Interviewer: What is the target, and where does the binder sit?

Designer: It is the phosphohistidine phosphatase SixA from Succinatimonas, possibly one domain of it. A 64-residue helical minibinder covers an arginine- and histidine-rich pocket and the hydrophobic loops around it. Nothing here is measured: structures and effects on binding are all computed.

Interviewer: The target sequence is: MIIIIMRHGQAAFCGADRELTADGVDEVKKTARNLCAHYSIKAILSSPKTRAVQTANAVKEALVRNNSAKIEILGDLTPSGEPDLCFDYINAKFAEKSNDAIVLISHIPLVQKMVEYACPKAEIPLFVTGSAFILEETDGRFTAKAFFTPSSEIFLD

The starting binder is: GRMSFEEYYEEFKAMTPEELAAELDRVEDIPGEELTYRQYMFDAALDYDDRLVLRIAAYRAANQ

The two are predicted to dock like this:
Amino acid sequence: MIIIIMRHGQAAFCGADRELTADGVDEVKKTARNLCAHYSIKAILSSPKTRAVQTANAVKEALVRNNSAKIEILGDLTPSGEPDLCFDYINAKFAEKSNDAIVLISHIPLVQKMVEYACPKAEIPLFVTGSAFILEETDGRFTAKAFFTPSSEIFLD
Amino acid sequence: GRMSFEEYYEEFKAMTPEELAAELDRVEDIPGEELTYRQYMFDAALDYDDRLVLRIAAYRAANQ
């Protein structure tokens, strides 16, 4: 199973629930297009923050025709979330034996903590806005596969 | 470099609203991939703690 850990796009620096800027929307559209070109996404899980939901919408808009993946809000994906709770939810909800991908839309520091939890030996890149870290899970073990930004695709294996 | 997110966050949290607004001025118009390490950590601190954003907004409104 592929797990994609994505940080939301650039958000406005005002408001109680910050929204993506125009540049932030463009960032996440670029990353989303590249993710959908490489991976078959079956589910999108998002933090309830508006900037994360808007990022999830960009991923959903980039899905190939006939892909019916849905967006689900997961409260555990807020900035103060715990990585073990996030992975426990995924393990309980999603069936094994698929090469499909699940996209998690979250924030710093949680995106970094989730990669560290799954792959303690991996060097964690700077999670710039709109970037995504790609993990592969096989028999309870994680491999760091790639790191995408709006402008680059870096494969780690 | 060597400073952790937690160390940067404590520095930013201790700032005045004027100082926080100055930090934001150095980030606001820079693409995320072009931020320095300090600017990245400031952006990350705003992502972590919405209260910092609210303090900046209040300062900016009072000083228009």
């Amino acid at each position: 199973m592929i797990i994609i850990i994505m940080r939301h796009g650039q958000a406005a620096f005002c408001g109680a629930d910050r929204e993506l800027t125009a540049d932030g929307v463009d960032e996440v559209k670029k990353t989303a297009r590249n993710l959908c070109a490489h991976y078959s996404i079956k589910a999108i899980l998002s933090s309830p923050k508006t900037r994360a939901v808007q990022t999830a919408n960009a991923v959903k808009e980039a899905l190939v025709r006939n892909n019916s993946a849905k967006i689900e809000i997961l409260g555990d994906l807020t900035p103060s979330g715990e990585p073990d709770l996030c992975f426990d939810y995924i393990n309980a909800k999603f069936a094994e034996k698929s090469n499909d991908a699940i996209v998690l839309i979250s924030h710093i520091p949680l995106v970094q903590k989730m990669v560290e939890y799954a792959c303690p030996k991996a060097e964690i890149p700077l999670f710039v806005t709109g970037s995504a870290f790609i993990l592969e899970e096989t028999d309870g073990r994680f491999t760091a596969k790639a790191f995408f930004t709006p402008s680059s695709e870096i494969f780690l294996d | 470099g060597r400073m952790s997110f937690e160390e940067y966050y404590e520095e930013f949290k201790a700032m005045t609203p004027e100082e926080l607004a100055a930090e934001l001025d150095r980030v606001e118009d820079i693409p995320g991939e072009e931020l320095t390490y300090r600017q990245y950590m400031f952006d990350a601190a705003l992502d972590y703690d919405d209260r910092l954003v609210l303090r900046i907004a209040a300062y900016r409104a009072a000083n228009q």

What happens with isoleucine in place of the binder's Gly32 and glutamine in place of its Leu46?

Designer: Gly32, in a loop, grazes target Val128, and Leu46, on helix 3, rests against target Phe13. The mutant is predicted to be severely damaging. No reliable bound arrangement emerges, so contacts cannot explain why.

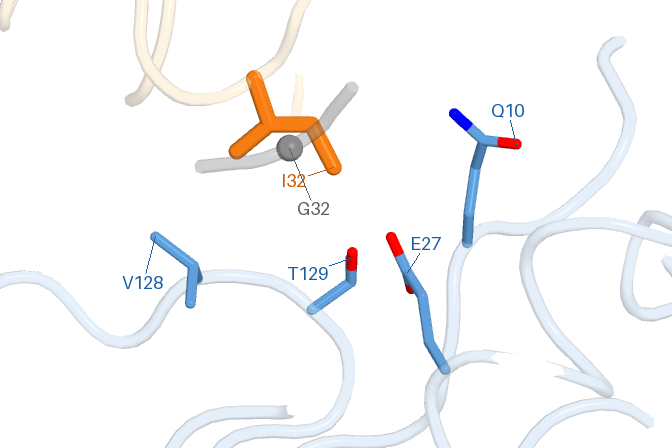
Isoleucine (orange) in place of binder Gly32 (gray), with target Gln10, Glu27, Val128 and Thr129 in blue. Throughout, dashed lines are the polar contacts of just the one model drawn; the text goes by what most predictions agree on, which may be fewer bonds.

Interviewer: And lysine in place of Glu28, with phenylalanine in place of Tyr40?

Designer: Loop residue Glu28 touches target Phe13. Tyr40, on helix 3, lies against target Ile108, Leu126 and Phe127, hydrogen-bonding to Gln112 and the Phe127 backbone. The pair is predicted to boost binding and becomes the incumbent, the design that subsequent mutants build on. Both positions keep their packing, and binder Phe5 gains target Ile108. The lost hydroxyl's bonds seem dispensable, though neither substitution can be credited alone.

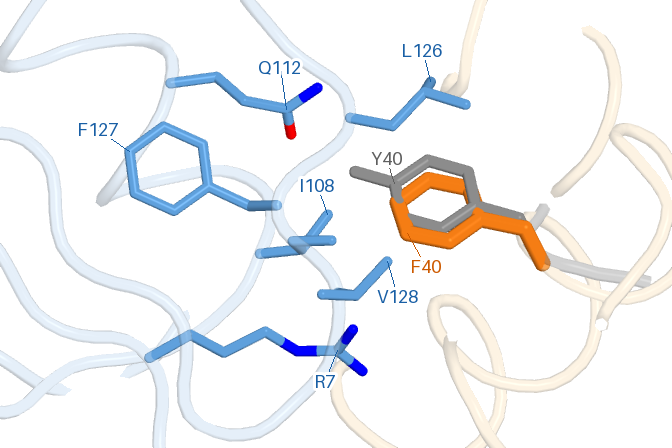
Phenylalanine in place of Tyr40, with target Ile108, Gln112, Leu126 and Phe127.

Interviewer: What about phenylalanine in place of both Asp47 and Tyr48?

Designer: On helix 3, Asp47 forms salt bridges with target Arg7 and Arg51 and hydrogen bonds with His8 and His107, while Tyr48 meets target Pro79 and Pro109. This mutant is expected to reduce affinity. Phe48 keeps the prolines, but Phe47 trades the side-chain bonds for packing around target Phe13, Arg18 and Arg51. A neutral ring probably suits this basic pocket poorly.

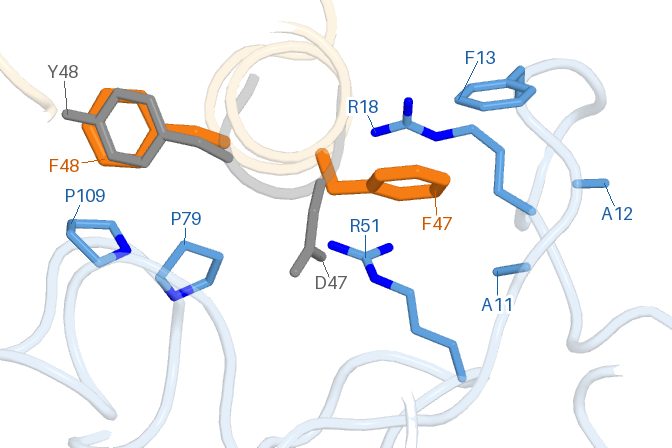
Phenylalanine in place of Asp47 and Tyr48, with target Phe13, Arg18, Arg51, Pro79 and Pro109.

Interviewer: Valine in place of Phe40?

Designer: The ring contacts target Ile108, Leu126 and Phe127. The valine mutant is predicted to bind more tightly and becomes the incumbent. Val40 retains only Leu126, but binder Met41, Val27 and Glu33 now reach target Ile108, Phe13 and Pro150, respectively. A smaller side chain may let the binder settle differently, even though its Asp47 loses the bond to target His107.

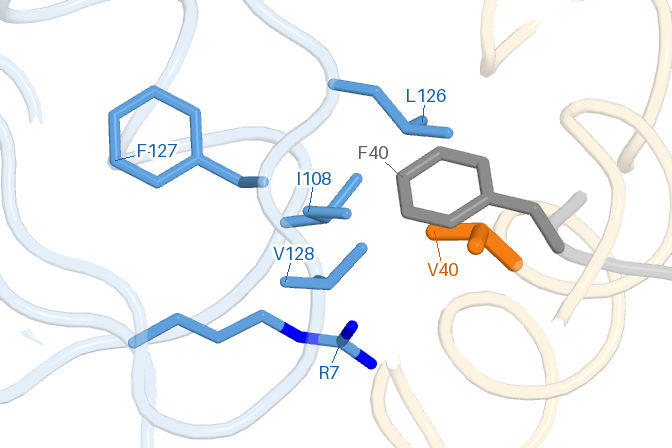
Valine in place of Phe40, with target Ile108, Leu126 and Phe127.

Interviewer: How about phenylalanine in place of both Leu24 and Leu46?

Designer: These leucines, on helices 2 and 3, press against target Phe13. The mutant is inferior to the incumbent by the score. Both rings still touch Phe13, but binder Val27 loses it and binder Val53 loses target Cys14, suggesting crowding.

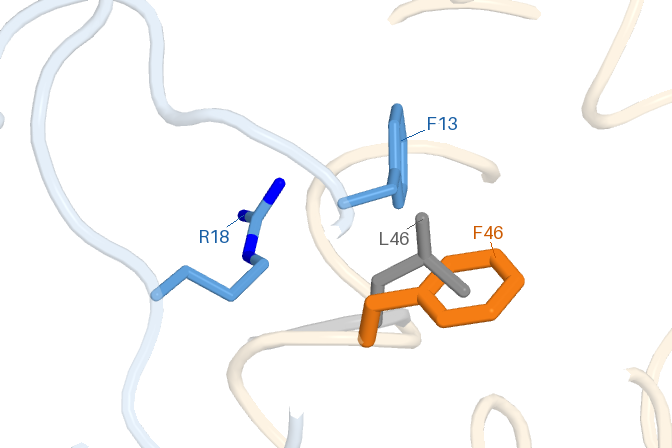
Phenylalanine in place of Leu46, with target Phe13 and Arg18.

Interviewer: Proline in place of Gly32?

Designer: The glycine skims target Gln10, Glu27, Val128 and Thr129. Proline is predicted to diminish binding. It packs against Gln10, while neighbouring binder Glu33 loses target Thr149, Pro150 and the Ser151 backbone. Proline's restricted backbone may pull the loop out of position.

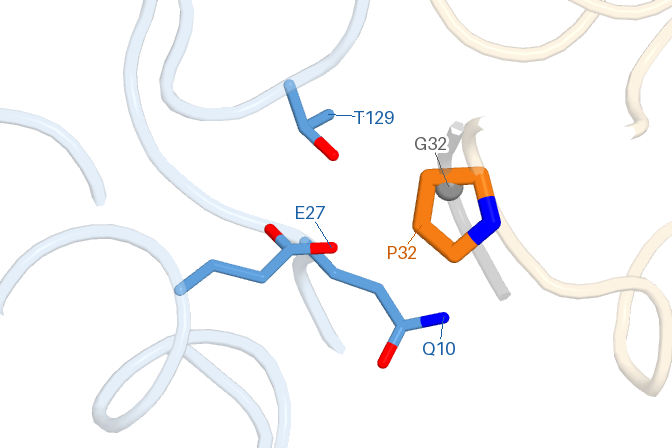
Proline in place of Gly32, with target Gln10, Glu27 and Thr129.

Interviewer: What does serine in place of Asp47 do?

Designer: In the incumbent, Asp47 pairs with target Arg7, Arg18 and Arg51 and hydrogen-bonds to His8. The serine mutant is predicted to bind more weakly. It hydrogen-bonds to Arg18 and keeps a backbone bond to Arg51, but the salt bridges vanish, so negative charge probably matters here.

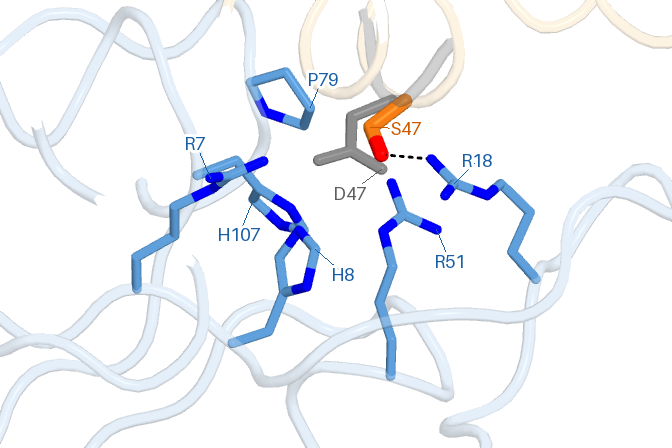
Serine in place of Asp47, with target Arg7, His8, Arg18 and Arg51.

Interviewer: Aspartate in place of Glu34?

Designer: This loop residue has no lasting target contact. The substitution is predicted to be tolerated, with little change, so the incumbent stays. Asp34 also lacks a partner, and gains and losses elsewhere, around target Phe13, may cancel.

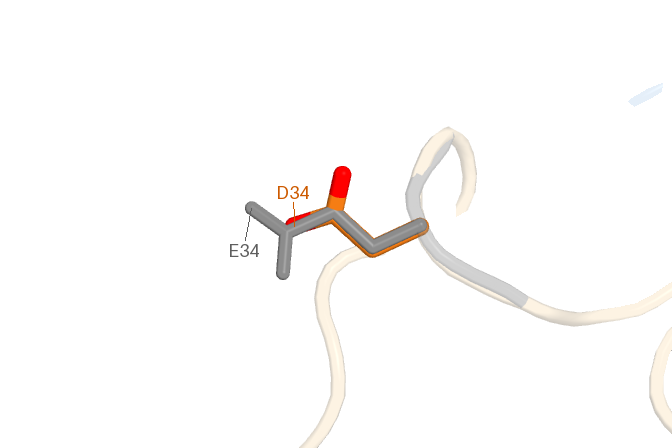
Aspartate in place of Glu34, with no target residue close enough to draw.

Interviewer: Tryptophan in place of Gly32, with isoleucine in place of Tyr37?

Designer: Gly32 only brushes the target, and Tyr37, on helix 3, leans on target Leu126. Together they are expected to reduce affinity sharply. Ile37 keeps Leu126 and Trp32 meets target Gln10, Val128 and Pro150, but binder Glu33 loses the same contacts as with proline. The bulky ring may displace it.

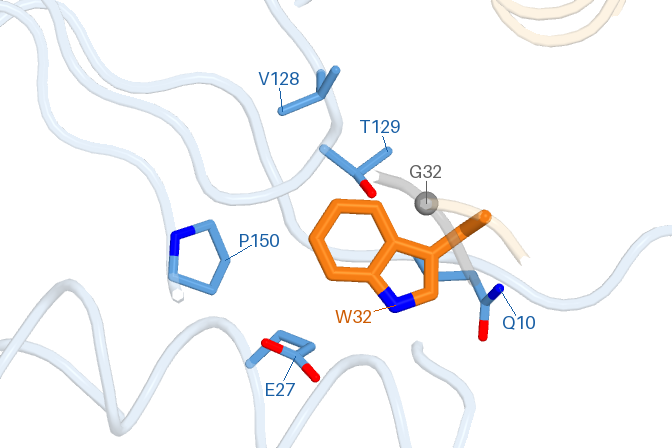
Tryptophan in place of Gly32, with target Gln10, Val128 and Pro150.

Interviewer: And tyrosine in place of Phe5, with proline in place of Leu46?

Designer: Phe5, on helix 1, covers target Ile108 and Pro109, while Leu46 meets target Phe13. The pair is predicted to be highly damaging. Those contacts persist, but binder Val27 and Lys28 lose Phe13, and binder Asp43 loses its salt bridge to target Arg18. Proline may distort helix 3, although tyrosine could contribute.

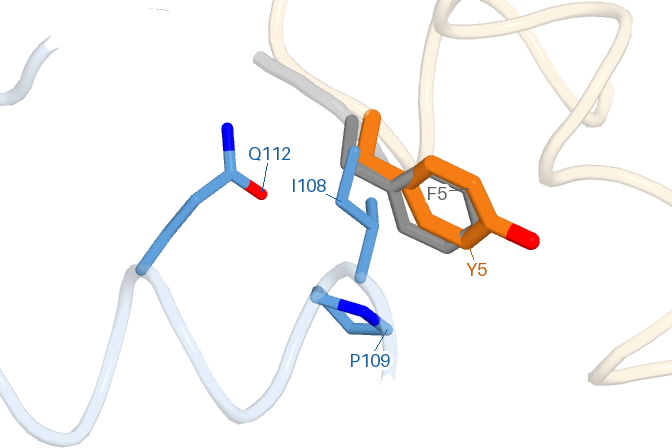
Tyrosine in place of Phe5, with target Ile108, Pro109 and Gln112.

Interviewer: Leucine in place of Phe5, with asparagine in place of Glu33?

Designer: Phe5 sits on that same patch. Loop residue Glu33 hydrogen-bonds to target Thr149 and Ser151 and lies against Pro150. This mutant is predicted to bind far more weakly. Leu5 keeps both partners, whereas Asn33 holds none steadily, perhaps because it is too short.

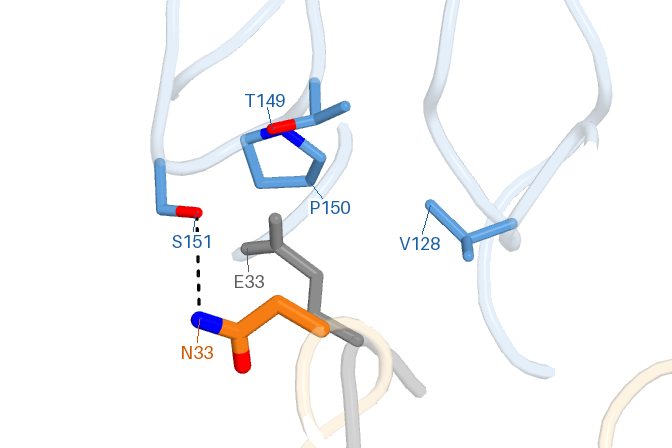
Asparagine in place of Glu33, with target Thr149, Pro150 and Ser151.

Interviewer: What about arginine in place of Tyr37, with glutamate in place of Asp50?

Designer: Tyr37 touches target Leu126, and Asp50, on helix 4, touches target Ala16. The combination is expected to enhance affinity and becomes the incumbent. Both contacts survive, and Glu50 adds a salt bridge to target Lys49. Its longer reach may help, but aspartate makes that bridge in some designs too, and Arg37 could share the credit.

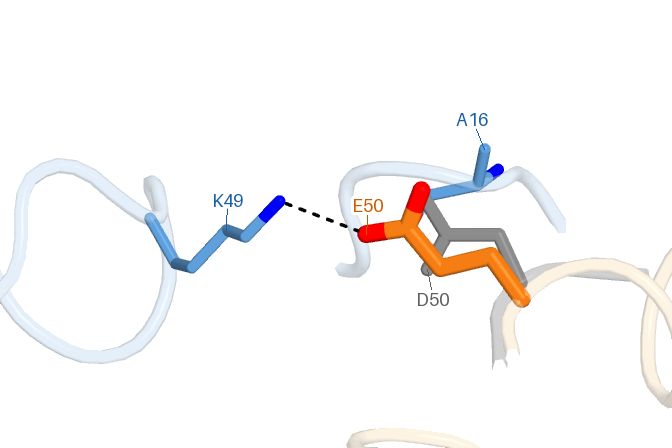
Glutamate in place of Asp50, with target Ala16 and Lys49.

Interviewer: Phenylalanine in place of Arg2, with leucine in place of Glu33?

Designer: Arg2, in a loop, grazes target Glu123 and Ile124, while Glu33 bonds to target Thr149 and Ser151. The pair is predicted to diminish binding. Phe2 finds no stable partner, and Leu33 lies against target Val128 and Pro150. That packing probably cannot repay the lost hydrogen bonds.

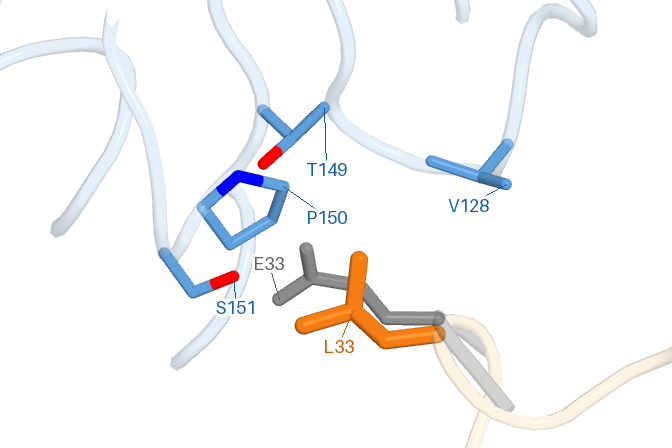
Leucine in place of Glu33, with target Val128, Thr149, Pro150 and Ser151.

Interviewer: Alanine in place of Phe5, with asparagine in place of Gly32?

Designer: Phe5 covers target Ile108 and Pro109, and Gly32 makes only glancing contact. This mutant is far inferior by the score. Ala5 scarcely reaches its patch. Asn32 hydrogen-bonds to target Glu27 and Thr129, yet binder Glu33 again loses contacts. Either lost hydrophobic packing or a shifted loop could be responsible.

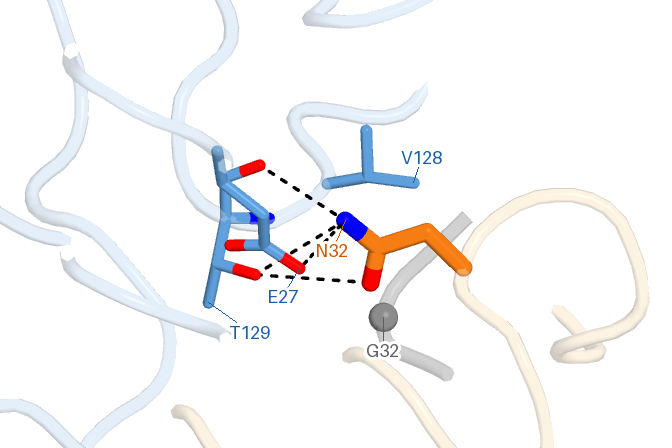
Asparagine in place of Gly32, with target Glu27, Val128 and Thr129.

Interviewer: How does isoleucine in place of Glu33 fare?

Designer: The glutamate holds the target stretch from Thr149 to Ser151. Isoleucine is predicted to be damaging. It only brushes target Val128 and Ser151, and this lone substitution suggests the position needs both reach and hydrogen-bond acceptors.

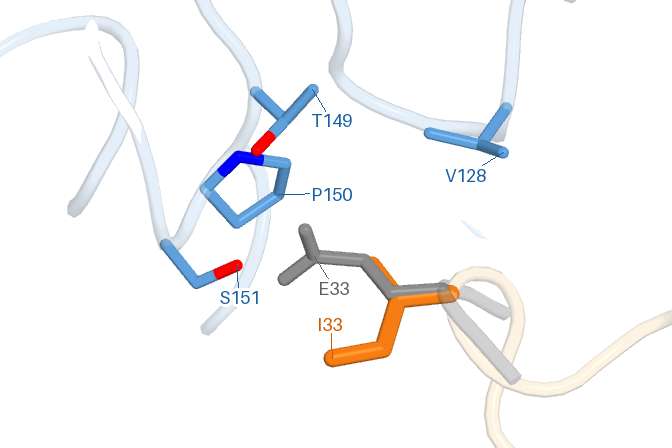
Isoleucine in place of Glu33, with target Val128, Thr149, Pro150 and Ser151.

Interviewer: Arginine in place of Val27?

Designer: Val27, on helix 2, touches target Phe13. Arginine is predicted to be tolerated, about level with the incumbent, which stays. Arg27 merely grazes target Gln10, and binder Asp43 loses salt bridges to target Arg7 and Arg18. The contacts do not explain why this costs so little.

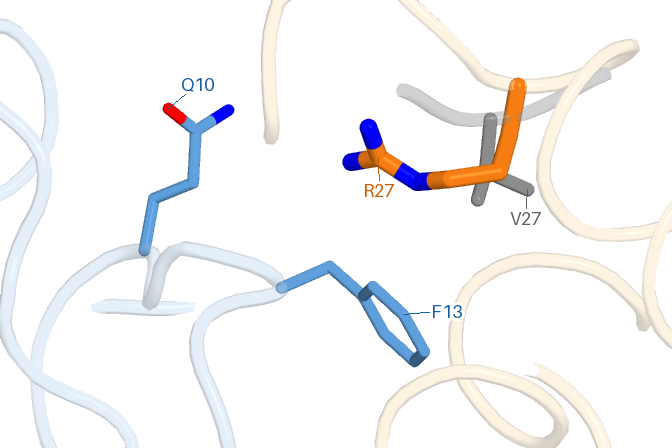
Arginine in place of Val27, with target Gln10 and Phe13.

Interviewer: Which design is best overall?

Designer: The one with lysine in place of Glu28, arginine in place of Tyr37, valine in place of Tyr40 and glutamate in place of Asp50. It is far superior to the start by the score, with a confidently modelled interface.

Its sequence is: GRMSFEEYYEEFKAMTPEELAAELDRVKDIPGEELTRRQVMFDAALDYDERLVLRIAAYRAANQ

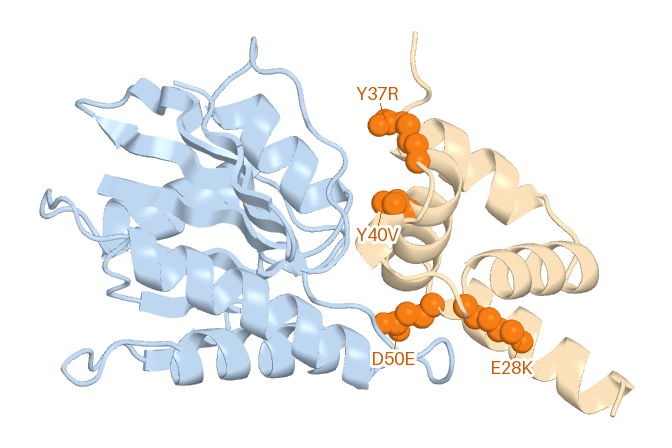
The final complex, with the target pale blue, the binder pale orange and side chains that differ from the start as orange spheres.

Interviewer: So what does this target want from a binder?

Designer: The predictions favor aspartate at binder position 47, facing the target's arginines, and glutamate at 33, reaching target Thr149 and Ser151. They favor glycine at 32, probably to keep that glutamate positioned, and compact valine over phenylalanine at 40, beside target Leu126.

On evidence from paired substitutions only, they also favor binder Phe5 on target Ile108 and Pro109, binder Leu24 and Leu46 around target Phe13, and binder Glu50 near target Lys49. They argue against neutral residues at binder positions 33 and 47, any of the tried side chains at 32 and, less certainly, extra rings around target Phe13 or proline within helix 3.